# Designing a minibinder against a SnoaL-like protein from Rhodococcus

The starting design is a helical minibinder of 77 residues that lies across the strands of its target, a SnoaL-like domain-containing protein from Rhodococcus. All structures and binding outcomes here are computed predictions, not laboratory measurements.

Target sequence: MTSPTAAAAKNAETIRAFADGQNNIDRQAIEALLTEDATFYPGARDALFEGREAFLDALLGWLNNHEDGRFKILTEIYTDDEAVNEWRFVAKTKDGADVDTHGIDYFKLRDGKILSKSSFRKV

Starting binder sequence: EEEEEEDFYFFDIDFIRQILRVLKRHPDLKEYFIELIRELIDDAEEKAKELDEDEQEEVEEAVEEVRGLIRDVQENQ

Binder helices 2 and 3 cover the strands. Along helix 2, F15, I16, Q18, I19 and V22 meet a patch formed by target V84, Y106 and F120, while R21 makes a salt bridge to target E82. Along helix 3, L29, F33, L36 and L40 follow a track from target T75 and I77, across I104, to F120.

Binder helix 1 rests on a target loop, where D7 makes a backbone hydrogen bond with target R45 and F8 lies against target G43, A44 and R121. From binder helix 4, E55 and E58 pair with the same R45.

Each candidate is built from, and compared with, the best design so far, called the reference.

## E1→M, R21→K and K47→L

With E1→M, R21→K and K47→L, the modelled interaction gets weaker. Binder position 1 has no lasting target contact in either form. R21 has a salt bridge to target E82 and a hydrogen bond to target Y106, and lysine, with its shorter reach, keeps neither. L47 still touches target V123 but cannot donate the hydrogen bond that K47 makes to its backbone. These polar losses are a plausible cause, though their shares cannot be separated.

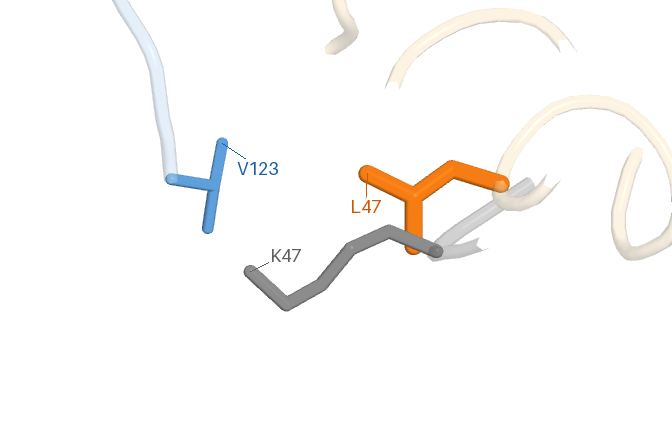
K47→L beside target V123, with the old side chain in gray, the new one in orange and the target in blue. In every panel, a dashed line is a polar contact in that particular model; the text follows the consensus of the predictions, so the two can differ.

## L29→I

L29→I leaves the modelled interaction about the same. Leucine, on binder helix 3, touches target T75 and I77. Isoleucine keeps only I77, which binder V22 now reaches too. The hydrophobic cover seems simply to be redistributed, and the reference stays.

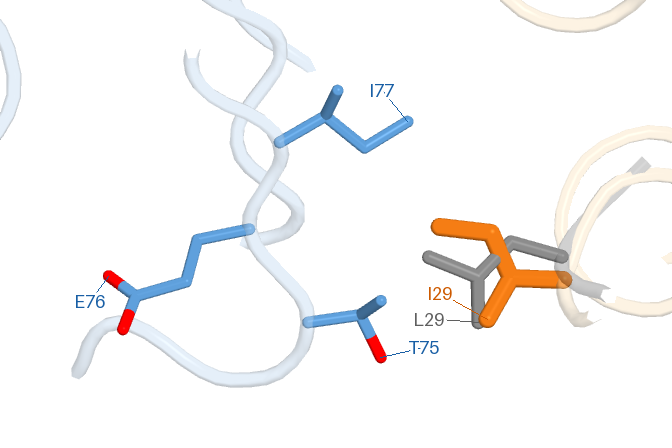
L29→I with target T75, E76 and I77.

## Q18→M

After Q18→M, the modelled interaction is essentially unchanged. Both side chains lie against target Y106 from binder helix 2. This suggests that the contact needs no amide and gains little from a more hydrophobic chain of similar size.

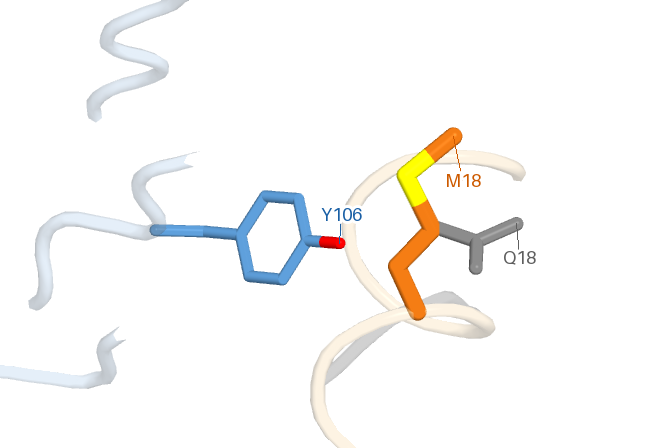
Q18→M beside target Y106.

## E6→K

The modelled interaction gets stronger with E6→K. Neither residue at this position in binder helix 1 holds a steady contact with the target, so the contacts do not explain the gain. Reversing one charge in a long run of glutamates may ease repulsion within the binder, but that is conjecture. This candidate becomes the reference, and K6 is carried forward.

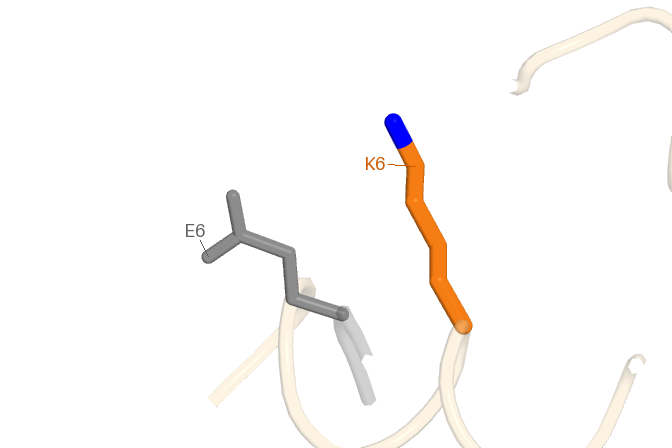
E6→K, with no target residue close enough to be drawn.

## F8→D, Q18→M and A44→E

Combining F8→D, Q18→M and the binder's A44→E makes the modelled interaction much weaker. D8 still meets target G43 and A44, adding a hydrogen bond to the A44 backbone and a salt bridge to target R121. However, the aromatic ring is gone, and binder D7 loses its hold on target R45. M18 stays on target Y106, while binder position 44 goes from grazing target V123 to grazing R121.

Since Q18→M is neutral alone, suspicion falls on the other two edits. New polar bonds need not make up for lost packing, partly because charged groups must shed water to form them.

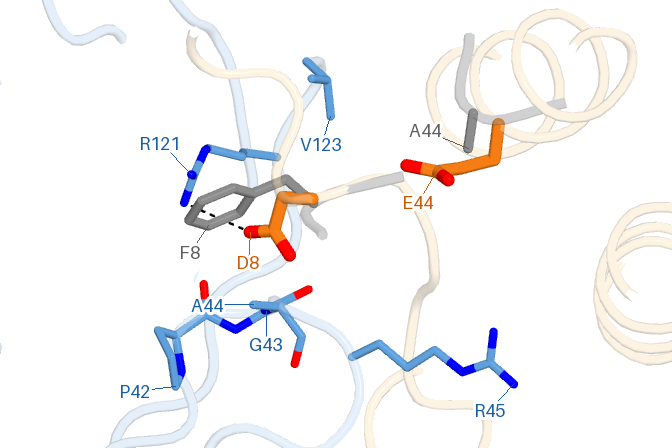
F8→D and binder A44→E with target P42 to R45, R121 and V123.

## E5→D

E5→D makes no appreciable difference to the modelled interaction. The edit shortens an acidic side chain in binder helix 1, and neither form is in steady contact with the target. The reference is kept.

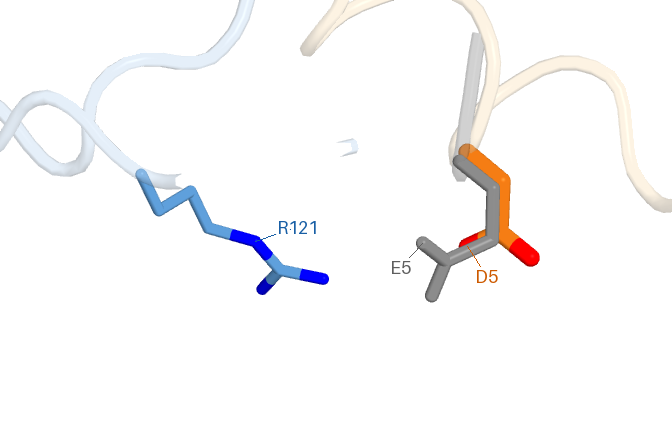
E5→D near target R121.

## I16→L, F33→H and E58→I

Under I16→L, F33→H and E58→I, the modelled interaction weakens sharply. L16 keeps the contact with target F120. Binder F33 spans target T75, I77, V84, E86 and I104, whereas the smaller, more polar histidine reaches only T75, to which it hydrogen bonds. I58 cannot form the salt bridge to target R45, and binder D7 also lets go of that loop. Lost hydrophobic cover and a loosened loop could both contribute.

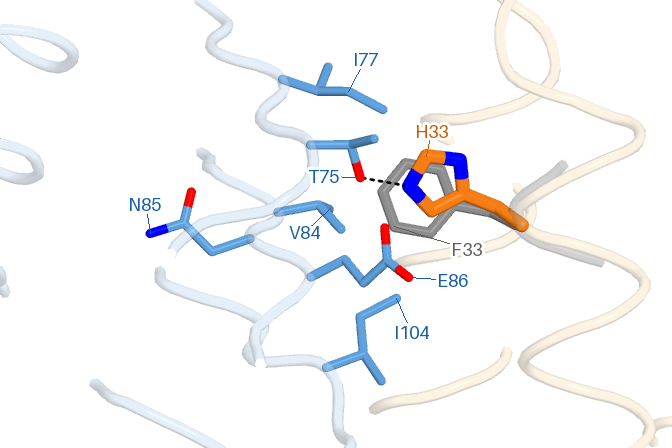
F33→H with target T75, I77, V84, N85, E86 and I104.

## E1→L, I16→M and E55→I

The candidate carrying E1→L, I16→M and E55→I has a weaker modelled interaction. Binder position 1 remains free of the target, and M16 takes over the contact with target F120. I55 touches target R45 but has no charge to pair with it. Elsewhere, binder K47 gains a hydrogen bond to the target V123 backbone, while F8 slips off target G43 and F33 off target I104. The missing salt bridge is a reasonable suspect, but it is not tested alone.

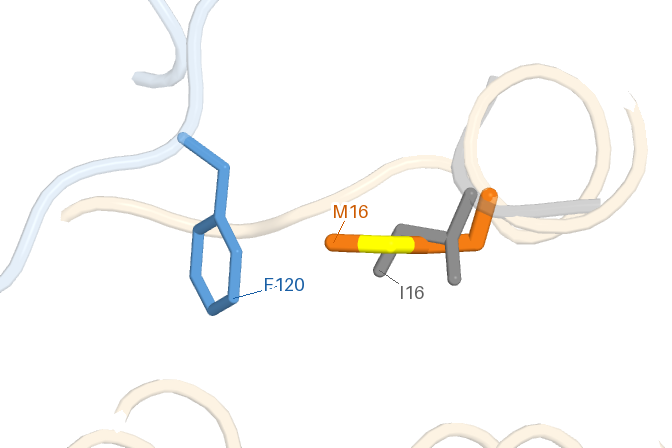
I16→M beside target F120.

## D43→I

With D43→I, the modelled interaction holds about level. In the reference, D43 on binder helix 3 touches target K122 and V123 and hydrogen bonds to the V123 backbone. Isoleucine keeps the packing without the bond. Among several small shifts, binder E39 forms a salt bridge with target K122, which may compensate.

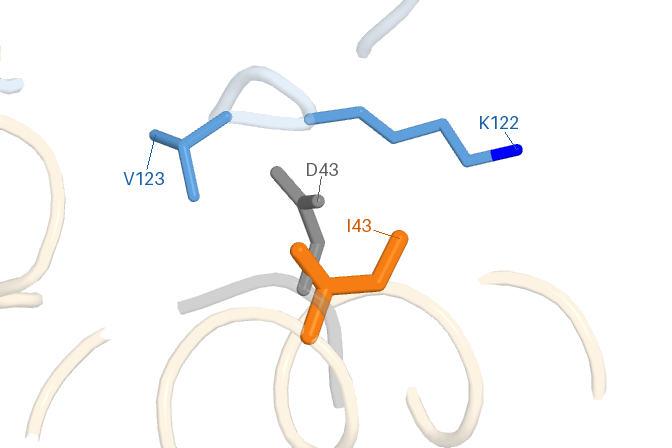
D43→I with target K122 and V123.

## I19→V

Shortening the side chain by I19→V has little effect on the modelled interaction. Binder I19 touches target V84 and Y106, and valine reaches only Y106. Binder F15 picks up target I104, so a neighbour may offset the missing carbon.

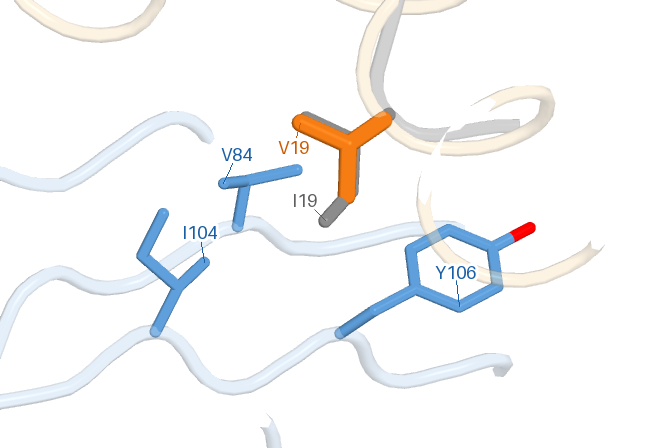
I19→V with target V84, I104 and Y106.

## L29→V

L29→V gives a modelled interaction comparable to that of the reference. Valine keeps leucine's contacts with target T75 and I77, and binder V22 again reaches I77. Taken with the isoleucine result, this suggests that the site accepts branched hydrophobic side chains of varying shape.

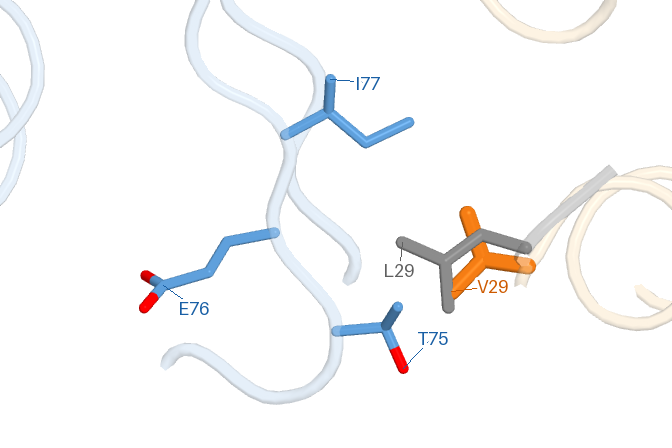
L29→V with target T75, E76 and I77.

## L40→D

The modelled interaction gets far weaker with L40→D. Leucine, on binder helix 3, sits against target I104, F120 and K122, and aspartate loses I104. Binder E39 gains a salt bridge to K122, but D7 loses its backbone bond to target R45, and F8 leaves target G43 and A44.

This single edit shows that position 40 matters. The likely reason is that a carboxylate is costly to bury against hydrophobic residues, and the disturbance appears to spread to helix 1.

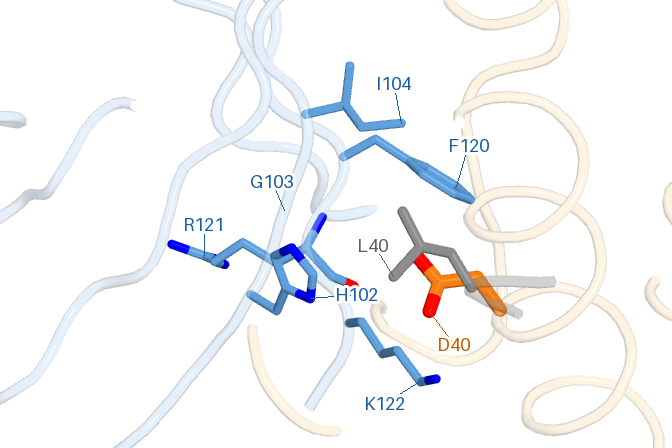
L40→D with target H102 to I104 and F120 to K122.

## F8→M, F33→V and I41→A

Together, F8→M, F33→V and I41→A leave the modelled interaction much weaker. In the reference, binder F8 covers target G43, A44 and R121, F33 spans the strands, and I41 touches target F120. The candidate has no reliable placement, so its contacts cannot be read. All the replacements are nonpolar but smaller, which suggests that hydrophobicity is not enough without shape and volume.

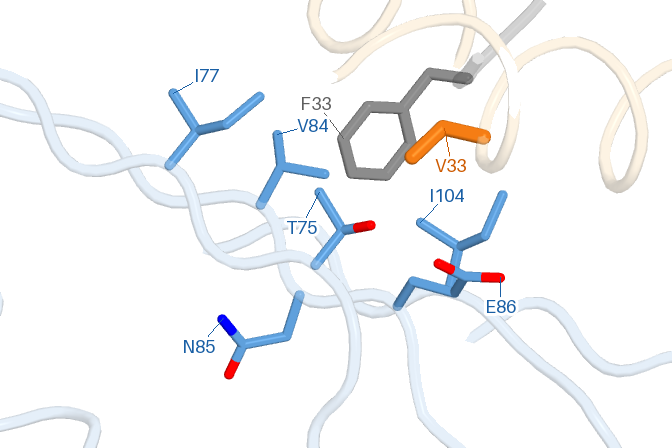
F33→V with target T75, I77, V84, N85, E86 and I104.

## Q18→W

Q18→W greatly weakens the modelled interaction. Glutamine rests on target Y106, but with tryptophan the binder finds no dependable position on the target. Because methionine is tolerated here, the trouble is probably the bulk and rigidity of the ring, though there are no trustworthy contacts to confirm it.

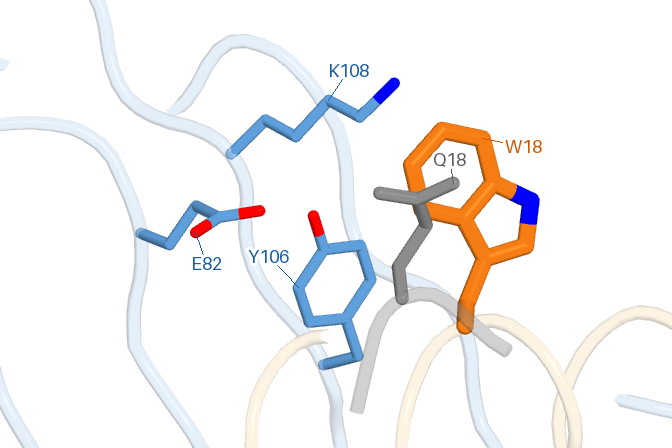
Q18→W with target E82, Y106 and K108.

## D43→E

Following D43→E, the modelled interaction is much as before. Glutamate still touches target K122 and V123 but drops aspartate's hydrogen bond to the V123 backbone. As with isoleucine, that bond appears dispensable, and the reference stands.

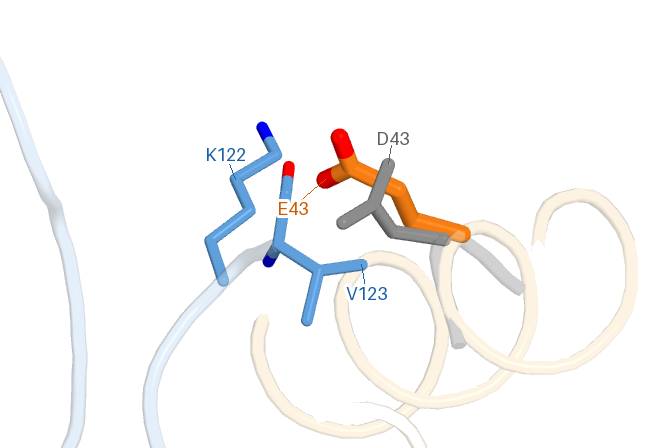
D43→E with target K122 and V123.

## F15→M, Q18→N and D43→N

With F15→M, Q18→N and D43→N, the modelled interaction gets stronger. Binder M15 keeps the phenylalanine's contacts with target Y106, S118, S119 and F120 and adds target I104, which binder I19 now touches too. N18 stays on target Y106. N43 preserves the packing on target K122 and V123 and the backbone hydrogen bond, without a negative charge.

A flexible methionine may let helix 2 settle more closely onto the strands, but no edit can be credited individually. All three are carried into the new reference.

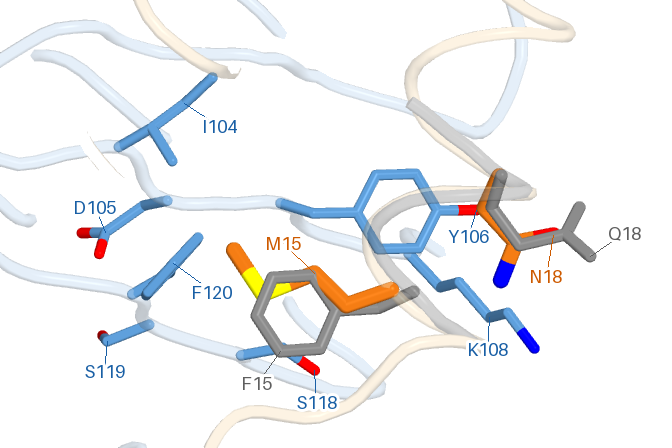
F15→M and Q18→N with target I104 to Y106, K108 and S118 to F120.

## F11→H, L36→G and L40→A

F11→H, L36→G and L40→A make the modelled interaction far weaker. Binder position 11 moves from target F120 to target Y41. L36 covers target E86, H102 and I104, and L40 covers target I104, F120 and K122, but their small replacements only brush F120. The binder shifts on the target, and D7 loses its backbone bond to target R45. Stripping side chains from helix 3 probably hollows the interface, and glycine may also destabilize the helix.

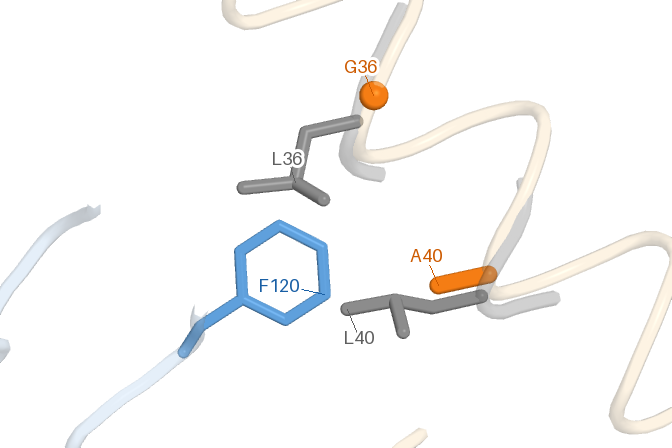
L40→A and L36→G near target F120, with the old binder laid onto the new pose.

## The final design

The best design carries E6→K, F15→M, Q18→N and D43→N. Its modelled interaction is stronger than that of the starting design, and its interface is predicted with confidence.

Final binder sequence: EEEEEKDFYFFDIDMIRNILRVLKRHPDLKEYFIELIRELIDNAEEKAKELDEDEQEEVEEAVEEVRGLIRDVQENQ

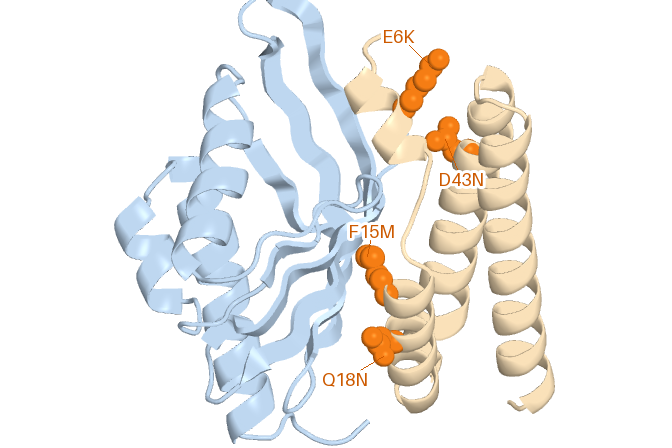
The final complex, with the target in pale blue, the binder in pale orange and the side chains that differ from the start as orange spheres.

## What the predictions favor for this target

The predictions favor well-fitted hydrophobic cover over target I77, V84, I104, Y106 and F120. Binder F33, L36 and L40 form its centre, supported by F11, M15, I16, I19 and I41. They disfavor aspartate at position 40, the clearest single result in this core. Candidates that shrink position 33 or 36 also fare badly, although always with other edits present.

Around the core, the better models keep F8 and the D7 backbone against the target loop, acidic E55 and E58 beside target R45, and R21 opposite target E82. The evidence for these comes from combined edits. Lysine is preferred to glutamate at binder position 6, for reasons the contacts do not reveal.

Other binder positions allow more freedom. Position 29 accepts leucine, isoleucine or valine, position 19 tolerates valine, and position 43 takes acidic, amide or hydrophobic side chains. Position 18 suits a modest side chain against target Y106, such as glutamine, methionine or asparagine, and the predictions argue against tryptophan there.